Side-chain edits in a minibinder against a bacterial DUF4258 domain-containing protein

Target sequence: MKKEIIYTTHLQLRIKLRDIPYKLPQKICEEAEERYFDSKTNYSVAVDNIYYKGKIREMVVVYQETIDKIEIVTIHPLKIDEKLSKIKNRRWIKK

Starting minibinder, 91 residues: NNAELARRLRSILEGLTEKASDPATAESYYQRLIEEMPAVDSKSARKKEILDRILSRASRVYAEKTGKGIGDADEDVSDDELDALFAALAQ

Predicted complex (target, then binder):
Amino acid sequence: MKKEIIYTTHLQLRIKLRDIPYKLPQKICEEAEERYFDSKTNYSVAVDNIYYKGKIREMVVVYQETIDKIEIVTIHPLKIDEKLSKIKNRRWIKK
Amino acid sequence: NNAELARRLRSILEGLTEKASDPATAESYYQRLIEEMPAVDSKSARKKEILDRILSRASRVYAEKTGKGIGDADEDVSDDELDALFAALAQ
Repeated sequence: MKKEIIYTTHLQLRIKLRDIPYKLPQKICEEAEERYFDSKTNYSVAVDNIYYKGKIREMVVVYQETIDKIEIVTIHPLKIDEKLSKIKNRRWIKK
Repeated sequence: NNAELARRLRSILEGLTEKASDPATAESYYQRLIEEMPAVDSKSARKKEILDRILSRASRVYAEKTGKGIGDADEDVSDDELDALFAALAQ
């Protein structure tokens, strides 16, 4: 990936509060194969299975891509049934 | 101290919720809230969890008032839970 990656102030606070490794949002954003467009927010979503706090978790990264940069907005662990629910209600649209 | 932090964060969140009538004002309250949170002792896992949940409520209200999708509203809390979170933060 050649674009500049920017962490928003919100993301920087979330990774601190959730004890998420600083480079993990960038890694997921660069490497995840599972991608969605969020029709409610118009952000992009990347989902990856990551070894985190002693077990494998699905982690969700929310970002916005412009012509010259990728701005990562937030990161959270995927909740039980969250993926199915968001796909069923046509909020997450597979890319 | 914790009680003063809790009081300031609650006041900002109430301002965002009840007084911000346009997107620019909502942006201002939200930025103030974020600026207050980095001053918290980051070594307390309990405090970080409390602040994280308060931030989730603030993010939902901000998104509603600005139309901007910071959305992890799936992590929102009830009003009763929010009151308990501020009480716990104040200790």

The site on this DUF4258 protein centered on a helix carrying His10, the nonpolar Leu13 and Leu17, and the positively charged Arg14 and Arg18. Helices 2 and 3 of the starting binder lay against it, and the loop after helix 3 reached target Lys79 and Lys86. All structures and outcomes here were computed, and none was measured. Each variant was compared with the reference, the best design up to that point.

G69P, in the loop after helix 3, was computed to be favorable. Glycine had only grazed target Thr41 and Tyr43, whereas proline rested against both and made a backbone hydrogen bond to Tyr43. The added surface, and perhaps a stiffer loop, apparently outweighed the loss of binder Glu75's contacts with target Arg18 and Lys79. This variant became the reference.

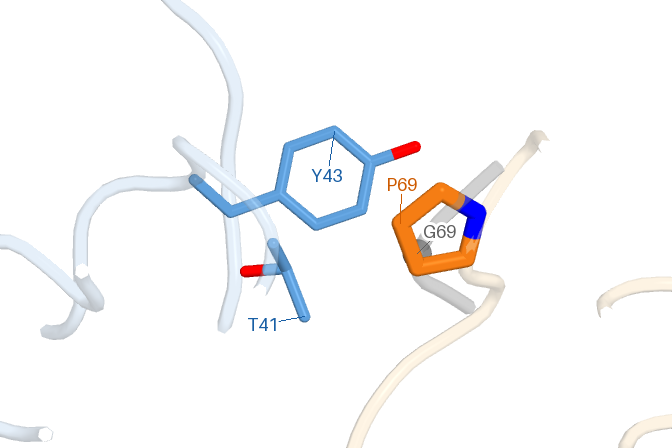
G69P beside target Thr41 and Tyr43, with the old residue in gray, the new one in orange and target residues in blue. Dashes in these pictures mark polar contacts in a single prediction; the text follows the consensus of the predictions, so the two can differ.

D52Q, S59T and D74W together were computed to be strongly unfavorable. In the reference, binder Asp52 in helix 3 and Asp74 in the loop both formed salt bridges with target Arg14 and Arg18, while binder Ser59 only brushed the target. The variant could not be placed reliably. Removing acids from beside the arginines is a plausible cause, though the edits' shares cannot be separated.

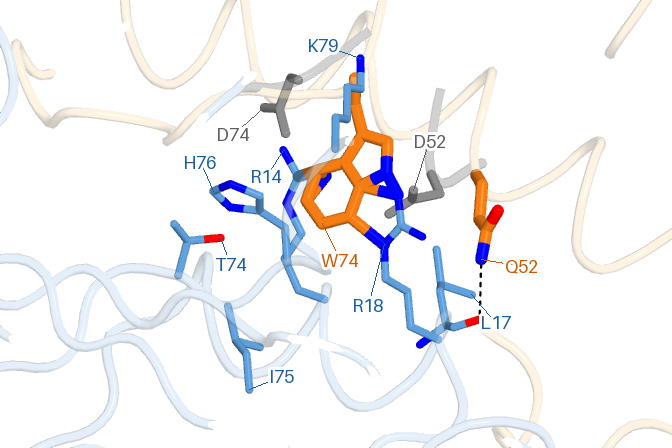
D52Q and D74W with nearby target residues, including Arg14, Leu17, Arg18 and Lys79.

I70V was computed to be neutral and was not kept. The shorter loop side chain still lay against target His10, and the residue added a backbone hydrogen bond to it, while binder Gln31 gained a hydrogen bond to target Thr9. These extra bonds brought no evident benefit.

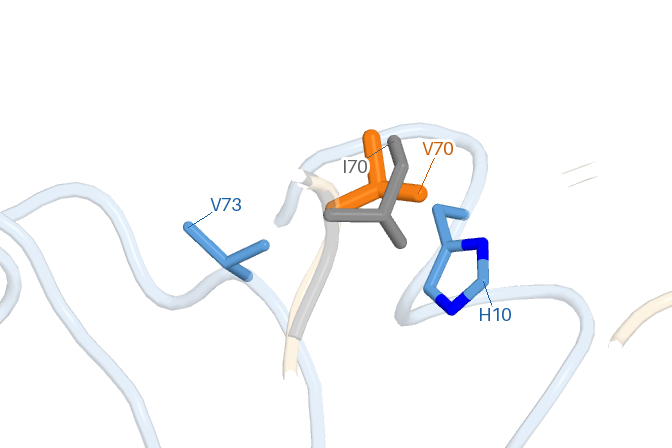
I70V beside target His10 and Val73.

In helix 2, Y30S was computed to be strongly unfavorable. Tyrosine had hydrogen-bonded to target His10, but serine made no lasting contact, and binder Ser56 also lost its bond to target Arg14. Serine retains a hydroxyl, yet without the ring it probably could not reach the histidine.

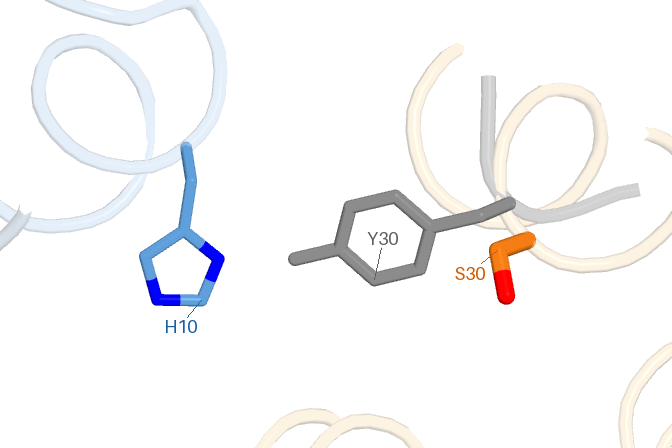
Y30S beside target His10.

D52I was computed to be strongly unfavorable. Besides its salt bridges, the aspartate had made a backbone hydrogen bond with target Arg14 and lain against Leu17 and Arg18. With isoleucine, no dependable binding arrangement emerged. A branched hydrocarbon presumably left the arginines without a polar partner at the center of the interface.

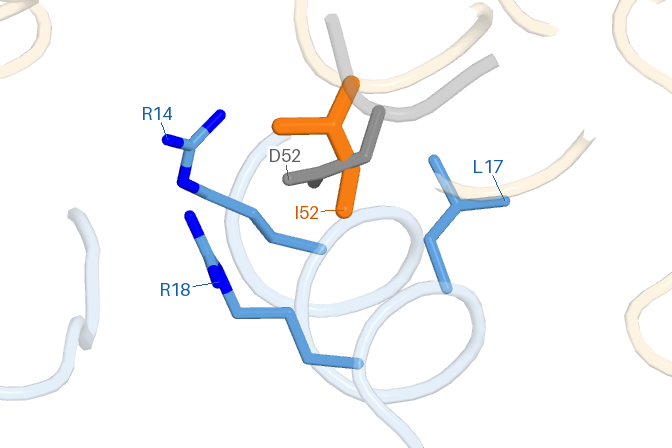
D52I among target Arg14, Leu17 and Arg18.

The loop edit D74T was computed to be unfavorable. Salt bridges to target Arg14 and Arg18 gave way to a glancing contact with Lys79, suggesting that negative charge was useful in the loop as well.

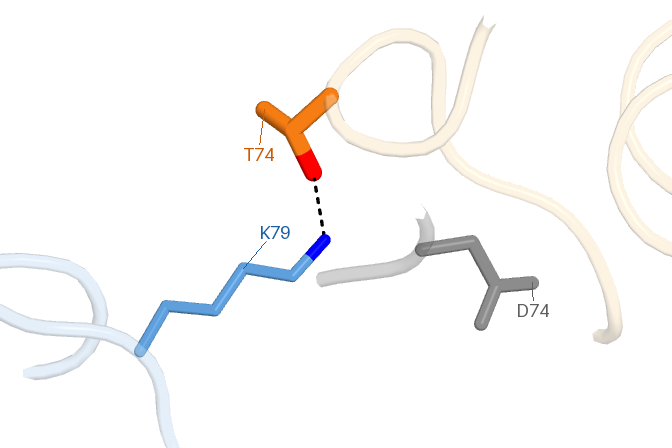
D74T near target Lys79, with the old binder overlaid on the new pose.

P38S, in helix 2, was computed to be favorable. Proline had leaned on target Leu13, whereas the serine made a backbone hydrogen bond with target Lys16, as did binder Val40. Binder Gln31 also bonded to target Thr9, and binder Asp72 gained a salt bridge to target Arg14. Removing the proline ring may have let the end of the helix settle toward the lysine. The new reference carried G69P and P38S.

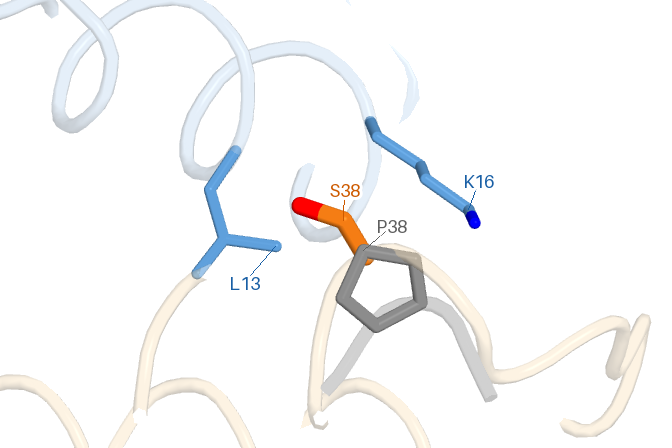
P38S beside target Leu13 and Lys16.

D72Y was computed to be unfavorable. This loop aspartate had paired with target Arg14 and Arg18 and hydrogen-bonded to target Thr74, while tyrosine merely skimmed target Arg91. A new contact between binder Ile70 and target Val73 seemingly could not make up for those polar interactions.

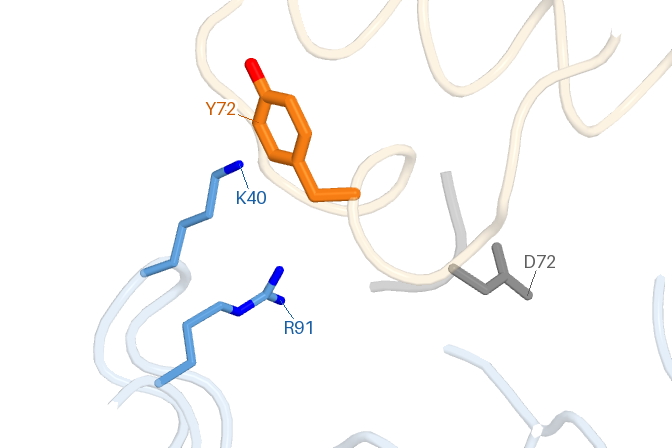
D72Y near target Lys40 and Arg91, with the old binder overlaid on the new pose.

The effect of I70T was computed to be neutral, leaving the reference unchanged. Isoleucine's packing against target His10 was replaced by light contacts with target His10, Tyr43, Val73 and Thr74. Together with the valine result, this suggested that the position did not need a large nonpolar side chain.

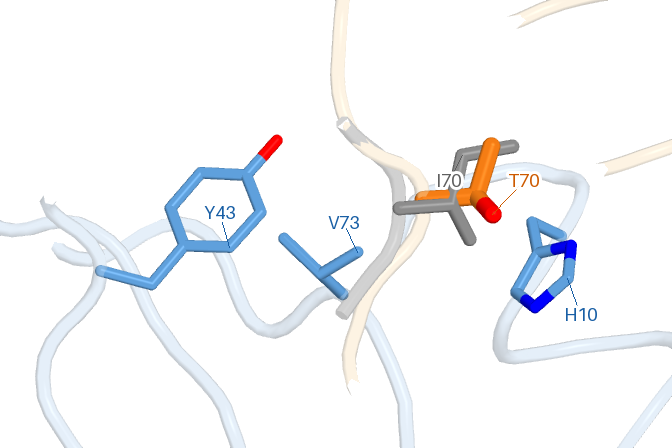
I70T beside target His10, Tyr43 and Val73.

D52E was computed to be unfavorable. Glutamate preserved the salt bridges to target Arg14 and Arg18, the backbone hydrogen bond and the contact with target Leu17, so the contacts do not explain the decline. Its extra methylene may have made the same interactions more costly to hold in place.

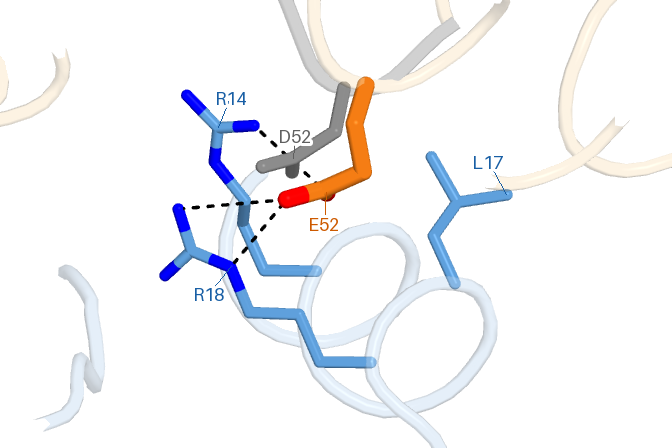
D52E among target Arg14, Leu17 and Arg18.

Shortening a loop acid with E75D was computed to be neutral, and the edit was not kept. Glutamate had formed salt bridges with target Arg18 and Lys79, which aspartate hardly reached. These pairings, which came and went between references, probably contributed little.

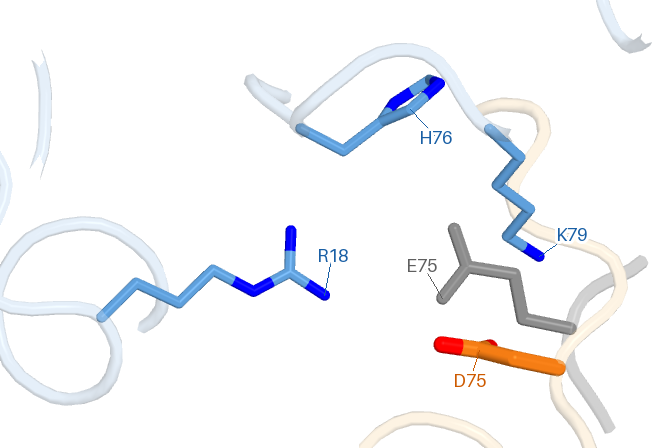
E75D near target Arg18, His76 and Lys79.

D52Y was computed to be unfavorable. Tyrosine gave up the salt bridges but hydrogen-bonded to target Arg14 and lay across Arg14, Leu17 and Arg18. Binder Leu55 lost its packing with target His10 and Arg14, and binder Ser56 lost its hydrogen bond. New salt bridges from binder Glu49 to target Arg18 and from binder Asp72 to target Lys86 may have helped make this less damaging than isoleucine.

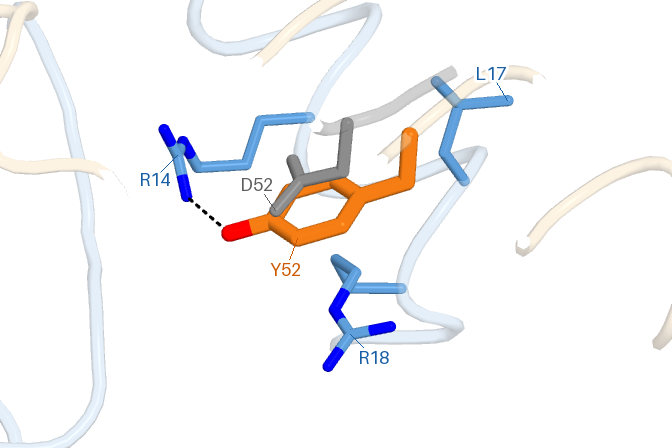
D52Y among target Arg14, Leu17 and Arg18.

The combination of I34L, L55E and D74A was computed to be strongly unfavorable. Binder residue 34 kept target Thr9 and His10 but lost Leu13. Binder Leu55 had nestled against target His10, Leu13 and Arg14, whereas glutamate only hydrogen-bonded to His10. Alanine removed the salt bridge that binder Asp74 now made with target Arg91, and hydrogen bonds elsewhere disappeared. Placing a charge on the nonpolar patch was a likely contributor, but it was not tested alone.

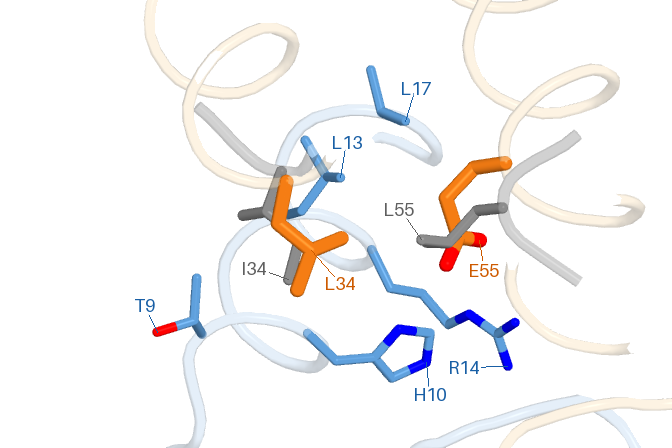
L55E and I34L against target Thr9, His10, Leu13, Arg14 and Leu17.

M37S, in helix 2, was computed to be unfavorable. Serine still touched target Leu13, though presumably with less nonpolar surface than methionine. Farther away, binder Pro69 lost its hydrogen bond to target Tyr43, and binder Asp72 left target Arg14 and Arg18 for Arg91, coming close to the like-charged target Asp38. Either the local change or the altered loop contacts could have been responsible.

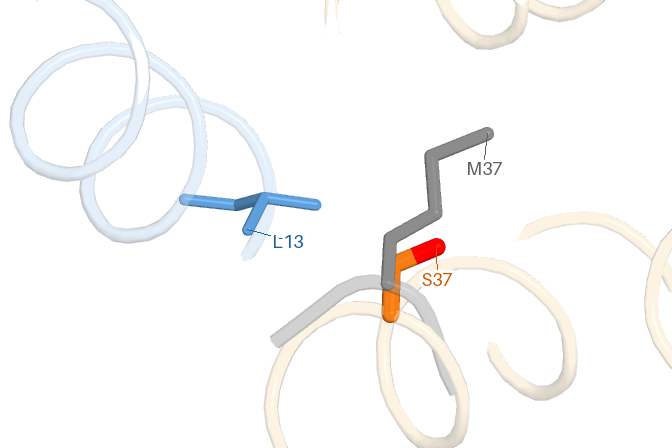
M37S beside target Leu13.

Made together, K48F, L51P and D72N were computed to be strongly unfavorable. Both helix 3 positions still contacted target Leu17, but phenylalanine lost the lysine's salt bridge to target Asp19. Asparagine traded the aspartate's bonds to target Arg14, Arg18 and Thr74 for faint contacts with Lys86 and Arg91. Proline may also have disturbed helix 3, although no single edit can be blamed.

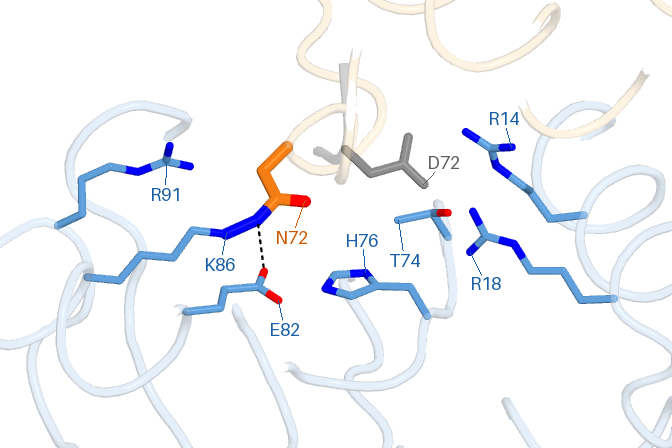
D72N with surrounding target residues, including Arg14, Arg18, Thr74, Lys86 and Arg91.

The combination of S56D, K68Y and I70T was computed to be favorable. In helix 3, Asp56 replaced serine's hydrogen bond to target Arg14 with salt bridges to Arg14 and Arg18. Binder Lys68 had made no stable contact, but tyrosine lay against target Thr8, Tyr43 and Val73 and hydrogen-bonded to Glu71. Binder Thr70 stayed against target His10.

Nearby, binder Ser59 bonded to target Arg14, and binder Pro69 gained target Val62 and Val73 while losing its hydrogen bond to Tyr43. Binder Asp72 left the two arginines. The new acid and the broader coverage of the target's strands could both have helped, but neither was isolated. All three edits entered the reference.

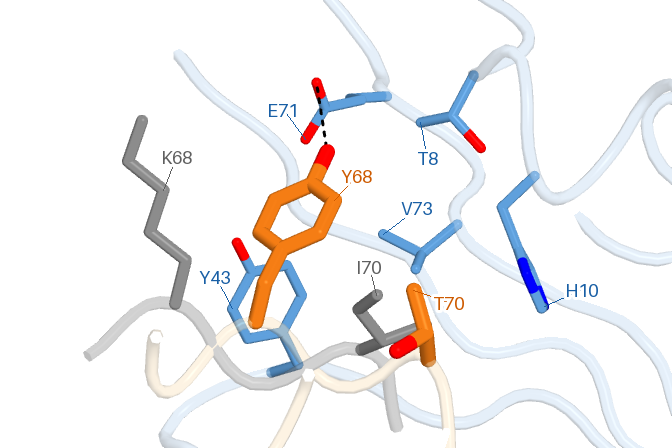
I70T and K68Y beside target Thr8, His10, Tyr43, Glu71 and Val73.

D72P was computed to be unfavorable. The aspartate had now been pairing with target Lys86 and Arg91, and proline found no steady partner. As with tyrosine here, loss of the charge was a likely cause, possibly compounded by a constrained backbone.

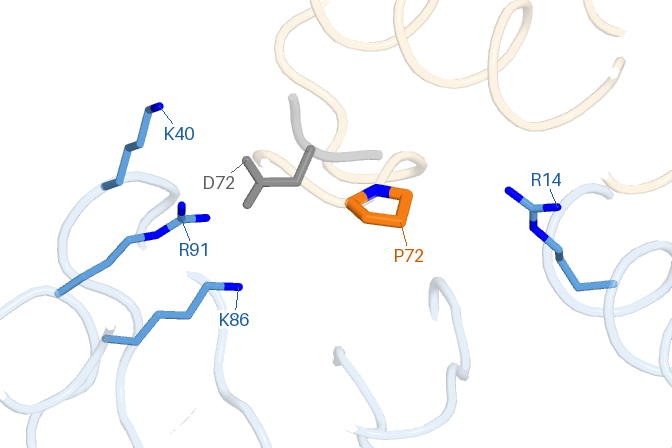
D72P near target Arg14, Lys40, Lys86 and Arg91.

The best design carried P38S, S56D, K68Y, G69P and I70T. It was computed to be far more favorable than the start, and its interface was predicted with confidence.

Final sequence: NNAELARRLRSILEGLTEKASDPATAESYYQRLIEEMSAVDSKSARKKEILDRILDRASRVYAEKTGYPTGDADEDVSDDELDALFAALAQ

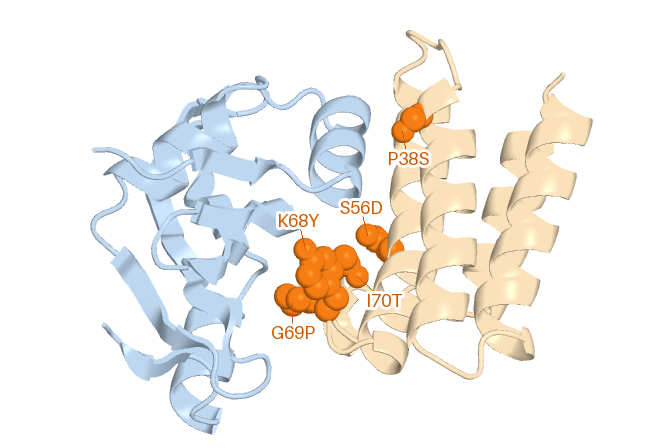
The whole final complex, with the target in pale blue, the binder in pale orange and side chains that differ from the start as orange spheres.

The predictions favored a binder that met target Arg14 and Arg18 with acids and covered target Leu13 and Leu17 with nonpolar surface. Binder position 52 called specifically for aspartate, since even glutamate fell short, and position 30 favored tyrosine over serine for reaching target His10. Binder Ile34, Met37, Leu51 and Leu55 supplied the nonpolar face, with Lys48 pairing to target Asp19, though of these only Met37 was edited alone.

Around that core, the predictions favored binder Ser38 and Pro69 and, as part of a joint change, Asp56 and Tyr68. Loop aspartates at 72 and 74 were preferred even as their basic partners shifted, while position 70 tolerated valine or threonine and position 75 either acid. The changes to avoid were replacing Asp52, cutting Tyr30 or Met37 down to serine and neutralizing those loop aspartates. On the weaker evidence of combined edits, a charge at position 55 and a proline within helix 3 were also disfavored.